User: How does a small helical protein grip a surface where greasy leucine and phenylalanine side chains lie among histidines and charged arginines? The target is a DUF6415 family natural product biosynthesis protein from Streptomyces gossypii, and the binder is a 68-residue minibinder.

Target: MNAVPNTTAPVDTAAVRAAIERAQEILALPGRPDLAPIEAELRGYAEALLPVAEAGTAKLWRGSLKWWQRRSRLDIVHRTLAQPPPTDPLAAHAHLFHLTADCRVLLNQLAGEEW

Starting binder: SSKLSSEGKKRLEELYERFDGAEIDEVIRFIRRTSRNLGVSLSEVALEVFRGDEELAELILEEIRKQQ

Folding the sequences together gives this model.
């Protein structure tokens, strides 16, 4: 008996927004806080959101201006995720900043909002 | 002042459009705070944020100077 309906894995958008806020707070802290835990959390969210954003982009007219704009922005997300988490403090801060912005963009695309 | 390539100007315009005014202010705030907190120059942070793109880094540094 396998009458389970097809479901997409839900993304907890409230948890993603809370993590974005925590990352912003951590980035503002003096000293050198450990960025690895929040980076890993946001990386996981971006990896979960990216396929949904890809599917949404595929619905647009291929080759249109809007399609190219979204394609370009998603390519930036792929580039961020392809980088291993940096250990250098400056690189780690910049990476976390970019990952945080990527999650925000992916959330906005999920909501059907302009990015 | 800024003798930027046409590609550099286009990249900055795309940044402003993608991140709207609030996001650009957040980039500036990040650069200022990180420079202070890590003891590195604004130029070093800007270059890191823009992944070594000197034209984009100079454009944002000019914007930071205007706000002072």
């Amino acid at each position: 008996m396998n009458a389970v309906p097809n479901t997409t894995a839900p993304v907890d958008t409230a948890a993603v927004r809370a993590a974005i806020e925590r990352a912003q707070e951590i980035l503002a802290l003096p000293g050198r806080p450990d960025l690895a835990p929040i980076e890993a959390e946001l990386r996981g969210y971006a990896e979960a959101l990216l396929p949904v954003a890809e599917a949404g982009t595929a619905k647009l007219w291929r080759g249109s201006l809007k399609w190219w704009q979204r394609r370009s922005r998603l390519d930036i997300v792929h580039r961020t995720l392809a980088q291993p988490p940096p250990t250098d403090p400056l690189a780690a801060h910049a990476h976390l900043f970019h990952l945080t912005a990527d999650c925000r963009v992916l959330l906005n695309q999920l909501a059907g909002e302009e990015w | 002042s800024s003798k930027l390539s046409s590609e550099g100007k286009k990249r900055l315009e795309e940044l402003y459009e993608r991140f709207d005014g609030a996001e650009i202010d957040e980039v500036i705030r990040f650069i200022r705070r990180t420079s202070r907190n890590l003891g590195v120059s604004l130029s070093e942070v800007a270059l890191e944020v823009f992944r070594g793109d000197e034209e984009l880094a100079e454009l944002i540094l000019e914007e930071i100077r205007k706000q002072q």

Expert: It has to cover the nonpolar groups while leaving polar ones access to water or a partner. Every structure and binding outcome here is computed, with nothing measured. Each mutant is compared with the parent, the best design so far. Mutations are always in the binder, and the residues they touch are the target's.

User: Take F19→L/F30→A/E48→Q. F19 grazes target R73, F30 on the second helix lies against L27, H93, A94 and F97, and E48 on the third rests on L90, A91 and A94.

Expert: Computed binding goes down sharply. A30 reaches only F97, Q48 loses A94, and L19 has no stable contact. Removing the ring probably leaves a nonpolar patch uncovered, though the mutations are not separated.

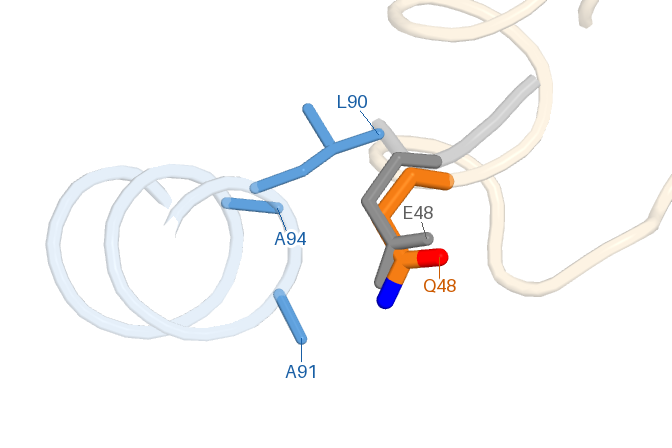
Binder E48→Q beside target L90, A91 and A94, with the old side chain gray, the new one orange and target residues blue. The close-ups each come from a single predicted structure, whose polar contacts are dashed; the text counts only contacts that most of the models share.

User: What about K3→E/R18→E/F30→Y? On the first helix, K3 is free and R18 brushes target R73 and I76. F30 covers its patch.

Expert: It comes out behind in the prediction. E3 stays free, E18 forms a salt bridge with R79, and Y30 hydrogen-bonds to H93 and the A94 backbone. However, Y30 leaves L27, and binder L38 and V45 lose packing, which may outweigh the polar gains.

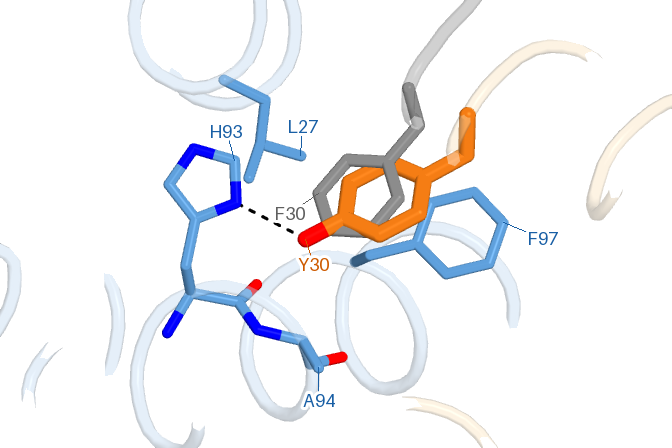
Binder F30→Y with target L27, H93, A94 and F97.

User: And E23→S/F30→W/L38→V? Loop residue E23 is free, F30 is as before, and L38 sits against target R32, P89, L90 and H93.

Expert: The predicted loss is large. S23 stays free, W30 misses L27, and V38 no longer reaches R32. A bulkier ring and a shorter branch may both fit less snugly.

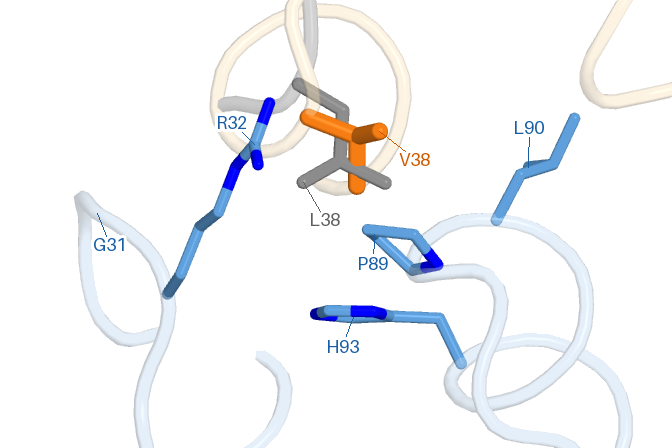
Binder L38→V with target G31, R32, P89, L90 and H93.

User: Consider F19→L/E26→L/R51→H. F19 skims target R73. E26 hydrogen-bonds to Q24 and pairs with R104, while loop residue R51 hydrogen-bonds to T80 near the like-charged R79.

Expert: These are predicted to be tolerated, with no real change. L26 lies against F97, H51 grazes H98, and L19 still skims R73. New packing and less repulsion might offset the lost polar bonds, or those bonds may be worth little.

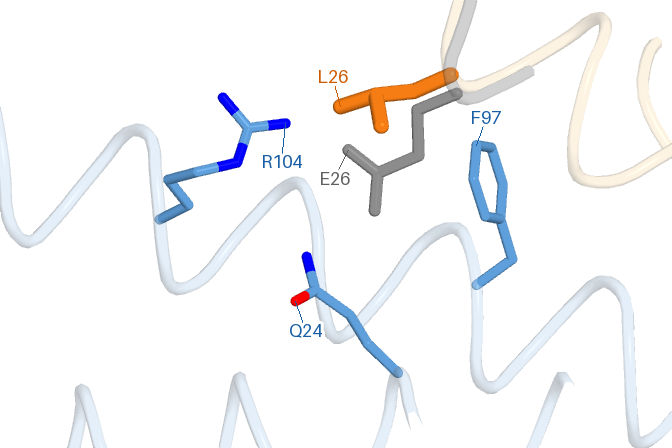
Binder E26→L with target Q24, F97 and R104.

User: How does R18→S/F19→Y/R51→W fare? R18 and F19 lightly touch target R73, and R51 bonds to T80.

Expert: Computed binding stays about level. Y19 meets R73 and I76, W51 covers I76, R79 and H98, and S18 brushes S72 and R73. Binder F30 slips off L27, possibly cancelling the added packing.

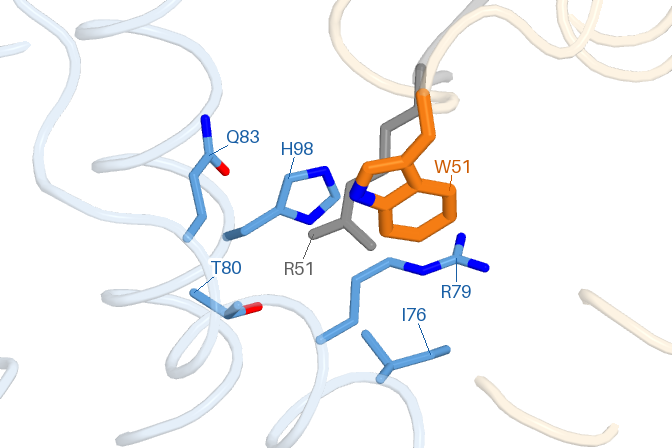
Binder R51→W with target I76, R79, T80, Q83 and H98.

User: Try E23→D/E26→D/V45→S. E23 is free, E26 engages target Q24 and R104, and V45 rests on L90.

Expert: The modelled interface is essentially as good as the parent's. D23 stays free, D26 only grazes F97, and S45 grazes L90. Binder V40 picks up L90, perhaps compensating. Again, the salt bridge to R104 looks dispensable.

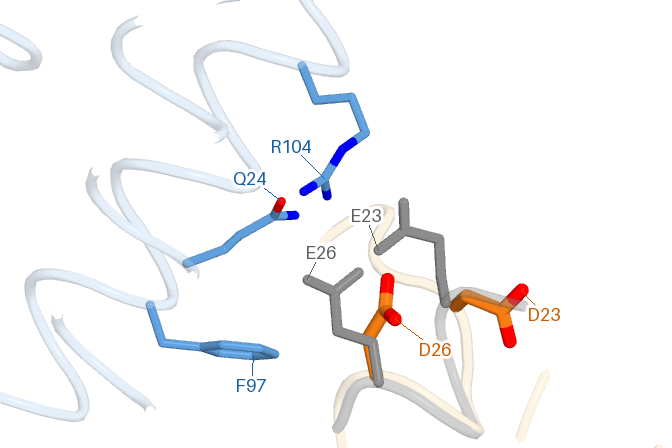
Binder E26→D and E23→D with target Q24, F97 and R104.

User: What of N37→A/V45→H/E48→W/R51→D? N37 hydrogen-bonds to the target backbone at A28 and L29 and touches P30. V45 and E48 share L90, and R51 bonds to T80.

Expert: This falls far behind in the prediction, with no reliable placement from which to read contacts. Alanine cannot make asparagine's side-chain bonds, and larger rings could crowd L90, but both explanations are conjecture.

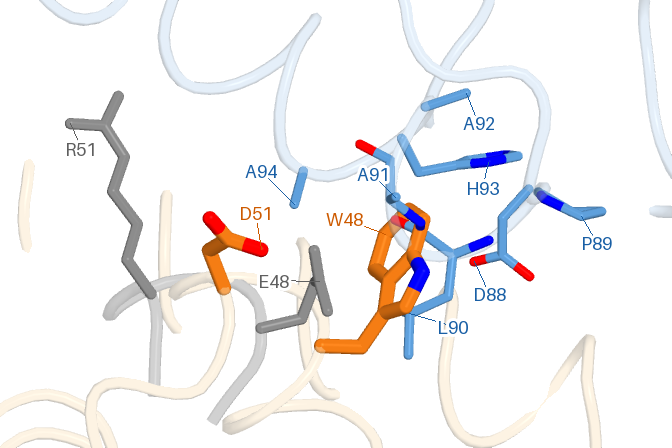
Binder E48→W and R51→D, laid onto the parent's pose, with target D88, P89, L90, A91, A92, H93 and A94.

User: Next is V27→L/F30→K/R33→T/E44→Y. V27 touches target F97, F30 covers its patch, R33 leans on A28, and E44 brushes L90.

Expert: The set is predicted to be severely damaging, and the binder's position becomes uncertain. Putting charged lysine on a largely nonpolar patch is a plausible cause, but the other mutations could contribute.

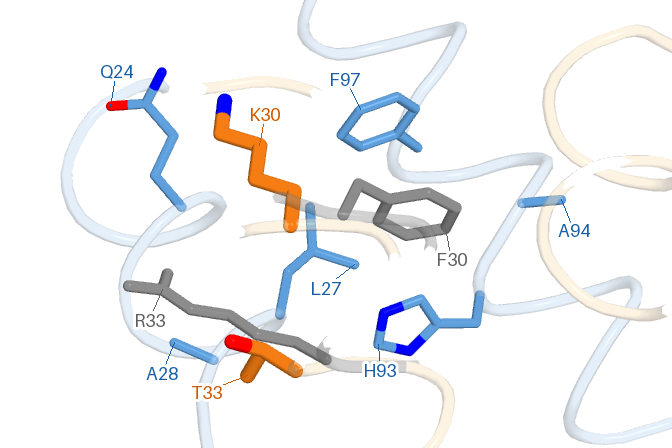
Binder F30→K and R33→T with target Q24, L27, A28, H93, A94 and F97.

User: And R18→F/F19→L/E23→L/V45→Y? R18 and F19 skim target R73, E23 is free, and V45 meets L90.

Expert: The modelled interface deteriorates badly. F18 lies against R70, R73 and V105, L19 grazes V105, L23 stays free, and Y45 meets L90 and A94 while bonding to H93. Binder F30 and L38 lose partners, so the new rings may displace existing packing.

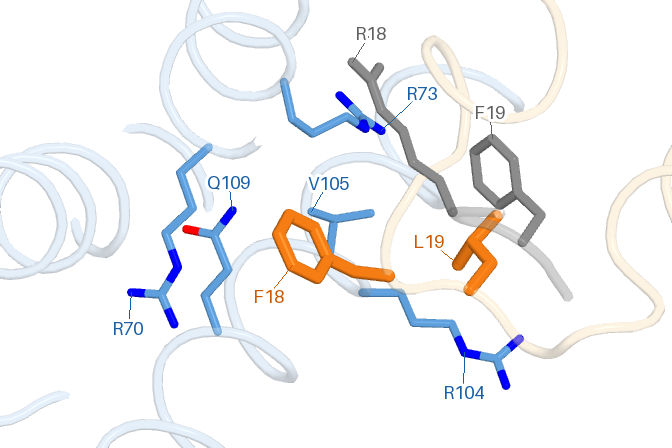
Binder R18→F and F19→L, with the old binder laid onto the new pose, beside target R70, R73, R104, V105 and Q109.

User: What happens with F19→I/L38→R/R51→Y? F19 grazes target R73, L38 meets R32, P89, L90 and H93, and R51 bonds to T80.

Expert: Computed binding goes down. I19 loses contact, and Y51 meets R79, Q83 and H98. R38 bonds to the G31 backbone but retains only H93 from the old packing. A charged side chain is probably a poor cover for P89 and L90.

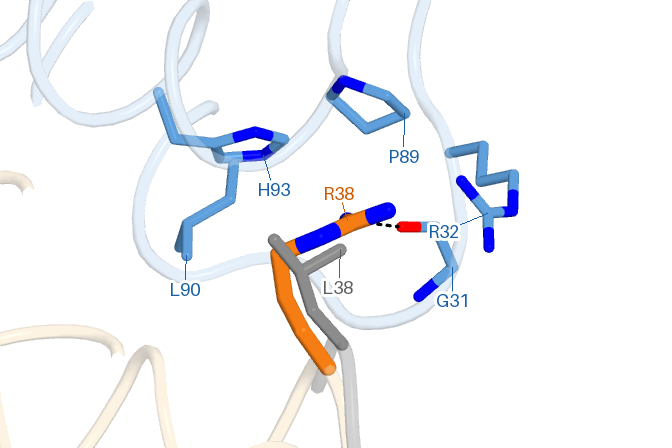
Binder L38→R with target G31, R32, P89, L90 and H93.

User: Take F19→L/D20→F/F30→Y. F19 skims target R73, D20 has no stable partner, and F30 touches L27, H93, A94 and F97.

Expert: This comes out ahead in the prediction and becomes the parent. F20 settles on F97 and A101, and the backbones of F20 and L19 bond to R104 and R73, respectively. Y30 keeps L27 while hydrogen-bonding to H93. Since the other two mutations also appear in losing mutants, the added nonpolar cover from F20 is a likely contributor, though it is not isolated.

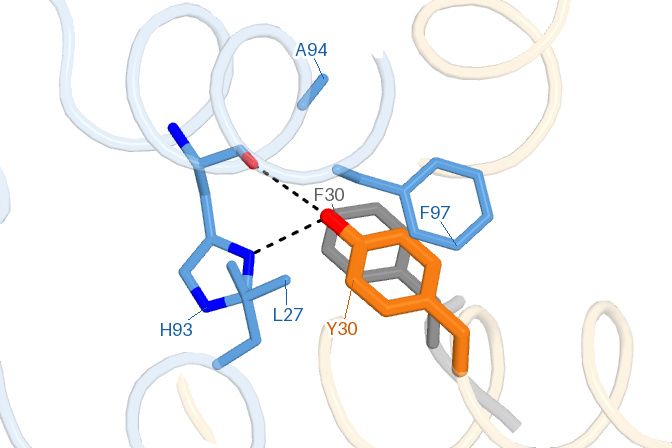
Binder F30→Y beside target L27, H93, A94 and F97.

User: From that parent, what about G8→T/E17→R/L19→K/Y30→F? G8 is free, E17 brushes target V105 and N108, L19 bonds to R73 through its backbone, and Y30 bonds to H93.

Expert: The result is a predicted loss. T8 and R17 have no stable partners, K19 grazes I76, and F30 packs without hydrogen bonds. Binder F20 loses A101 and R104. The missing hydroxyl may matter, as may added positive charge near the target's arginines.

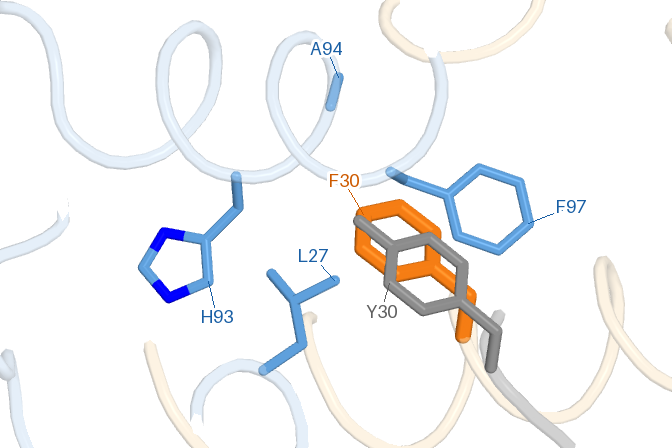
Binder Y30→F with target L27, H93, A94 and F97.

User: Consider A22→I/R33→E/V40→T/E44→A. Loop residue A22 grazes target R104, R33 leans on A28, V40 rests on L90, and E44 brushes it.

Expert: Computed binding drops steeply. I22 reaches A101, E33 loses A28, and T40 and A44 stay by L90. Binder R18 and L19 lose their backbone bonds to R73, suggesting that the first helix shifts unfavorably.

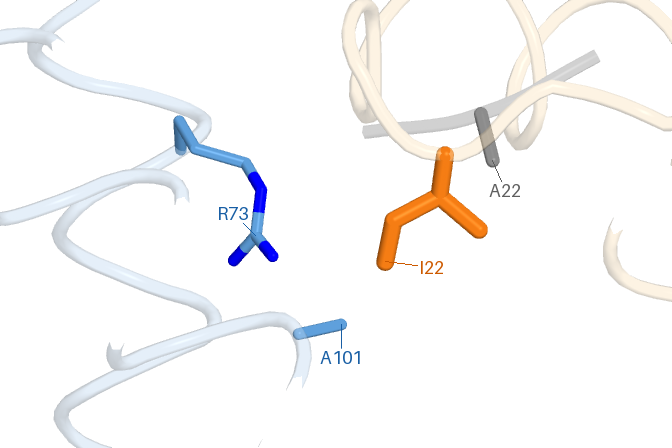
Binder A22→I, with the old binder laid onto the new pose, beside target R73 and A101.

User: How about A22→D/T34→V/N37→T/E48→M? A22 skims target R104, T34 touches H93, N37 bonds to the A28 and L29 backbone, and E48 covers L90, A91 and A94.

Expert: It lands far behind in the prediction. D22 gains a salt bridge to R104, V34 and M48 keep the old packing, and M48 adds a backbone bond to H98. T37 touches P30 but lacks asparagine's hydrogen bonds, the most evident candidate for the loss.

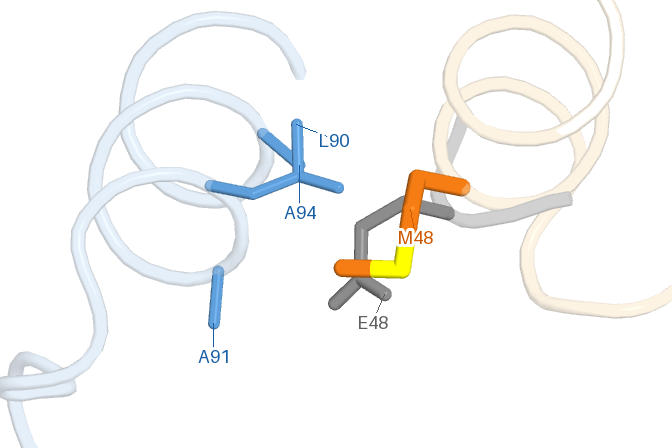
Binder E48→M with target L90, A91 and A94.

User: And E17→L/F20→Y/E44→F/R51→L? E17 grazes target V105 and N108, F20 covers F97 and A101, E44 brushes L90, and R51 meets T80 and H98.

Expert: The modelled interface deteriorates greatly. Y20 bonds to H98 but gives up A101 and the backbone bond to R104. L17 is free, while F44 and L51 make only glancing contacts. The hydroxyl may pull the ring from its nonpolar seat, and losing the T80 bond could add to the cost.

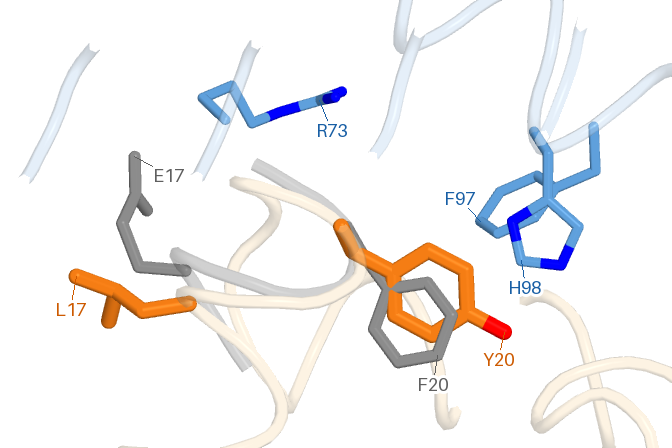
Binder F20→Y and E17→L, with the old binder laid onto the new pose, beside target R73, F97 and H98.

User: Try A22→I/L38→F/V40→I. A22 grazes target R104, L38 touches L90 and H93, and V40 rests on L90.

Expert: Together they are predicted to be damaging. I22 meets A101, F38 adds R32 and P89, and I40 keeps L90. Yet binder R18 and F20 lose backbone bonds and Y30 leaves L27, so the extra bulk may disturb the wider fit.

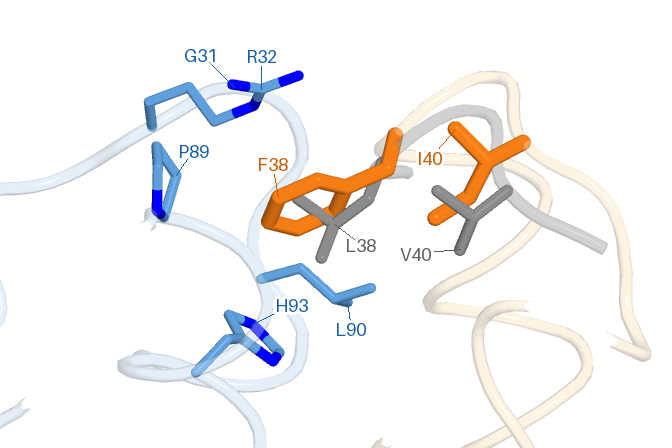
Binder L38→F and V40→I with target G31, R32, P89, L90 and H93.

User: What about A22→I/V40→I/E62→L? A22 and V40 again sit by target R104 and L90, and E62 on the fourth helix is free.

Expert: There is a large predicted loss. I40 keeps L90 and L62 stays free. I22 takes over F97 and A101 while binder F20 loses both. All the isoleucine-22 mutants lose a backbone bond to R73, consistent with bulk in this loop unsettling the first helix.

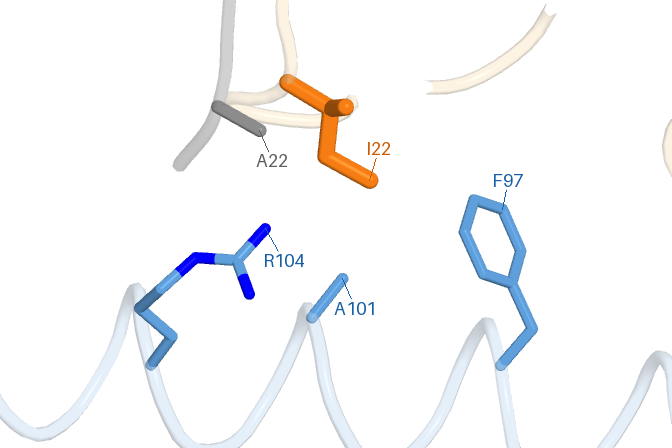
Binder A22→I with target F97, A101 and R104.

User: Take R18→M/Y30→L/N37→D/L38→K. R18 meets target Q69, R73 and W115, Y30 covers L27, H93 and F97, N37 bonds to the A28 and L29 backbone, and L38 touches L90 and H93.

Expert: Computed binding goes far down, and no dependable pose emerges. Losing a ring, a hydrogen-bond donor and a nonpolar contact together could explain it, but blame cannot be apportioned.

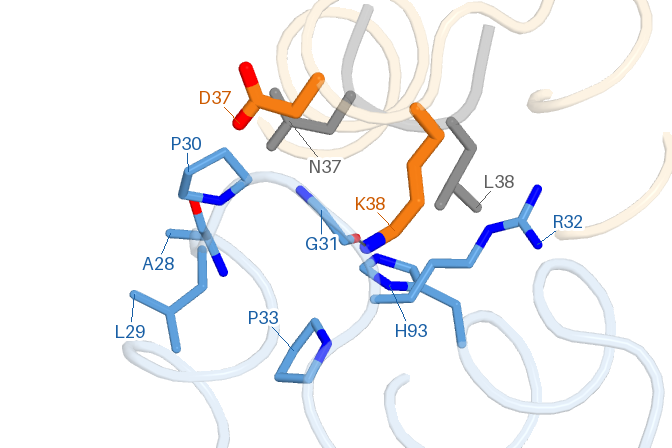
Binder L38→K and N37→D with target A28, L29, P30, G31, R32, P33 and H93.

User: And Y16→V/R18→Y/E26→D/R33→V? Y16 and E26 have no stable partners in this parent, R18 meets target Q69, R73 and W115, and R33 leans on A28.

Expert: The modelled interface improves, and all four mutations are kept. Y18 lies along Q69 and R73 and hydrogen-bonds to both backbones. V33 retains A28, while V16 and D26 are free. Binder Y30 loses its contacts with the H93 side chain but gains a bond to the A94 backbone. A neutral ring with a hydroxyl plausibly suits R73 better than another positive charge, though no mutant isolates this.

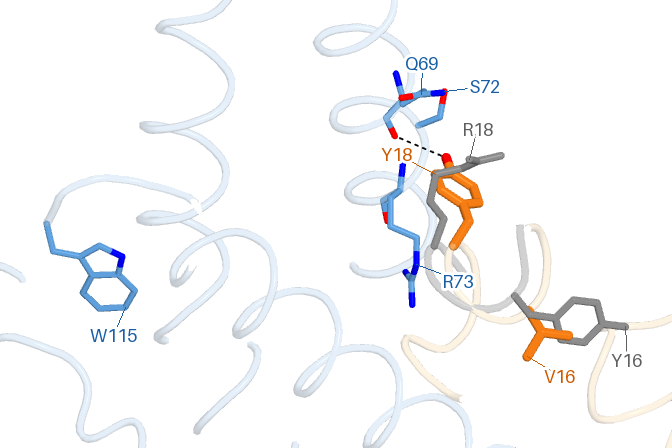
Binder R18→Y and Y16→V with target Q69, S72, R73 and W115.

User: Which design is best overall, and what does this target want?

Expert: That mutant is best, with a confidently modelled interface and a predicted gain over the start. It carries Y16→V/R18→Y/F19→L/D20→F/E26→D/F30→Y/R33→V.

Final binder: SSKLSSEGKKRLEELVEYLFGAEIDDVIRYIRVTSRNLGVSLSEVALEVFRGDEELAELILEEIRKQQ

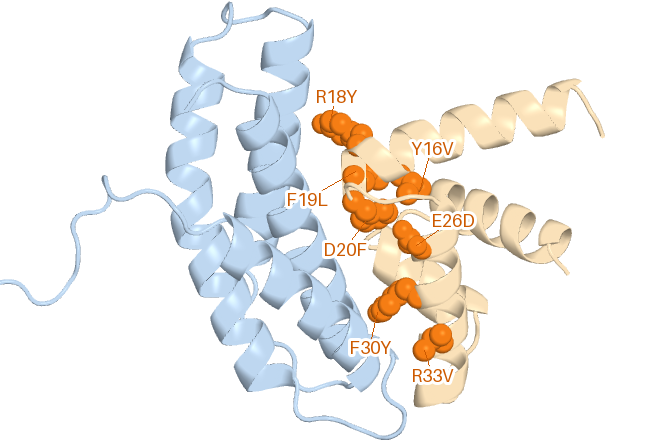
The final complex, with the target pale blue, the binder pale orange and side chains that differ from the start as orange spheres.

The predictions favor nonpolar cover for target F97 and L90, bordered by hydrogen bonds involving backbone groups. Binder position 30 suits tyrosine or phenylalanine against L27 and F97, and position 20 suits phenylalanine on F97 and A101, alongside binder V27 and V49. Binder Y18 and the L19 backbone engage target R73, N37 bonds to the A28 and L29 backbone, and L38, V40 and V45 gather around L90. Position 26 is more forgiving, and 51 accepts some substitutions.

Because mutations come in groups, the cautions are inferences. The predictions disfavor enlarging binder A22, replacing N37 or L38, adding a hydroxyl to F20, and putting tryptophan or a nonaromatic side chain at 30. They give little reason to pursue a new salt bridge or extra bulk at the expense of existing packing and backbone bonds.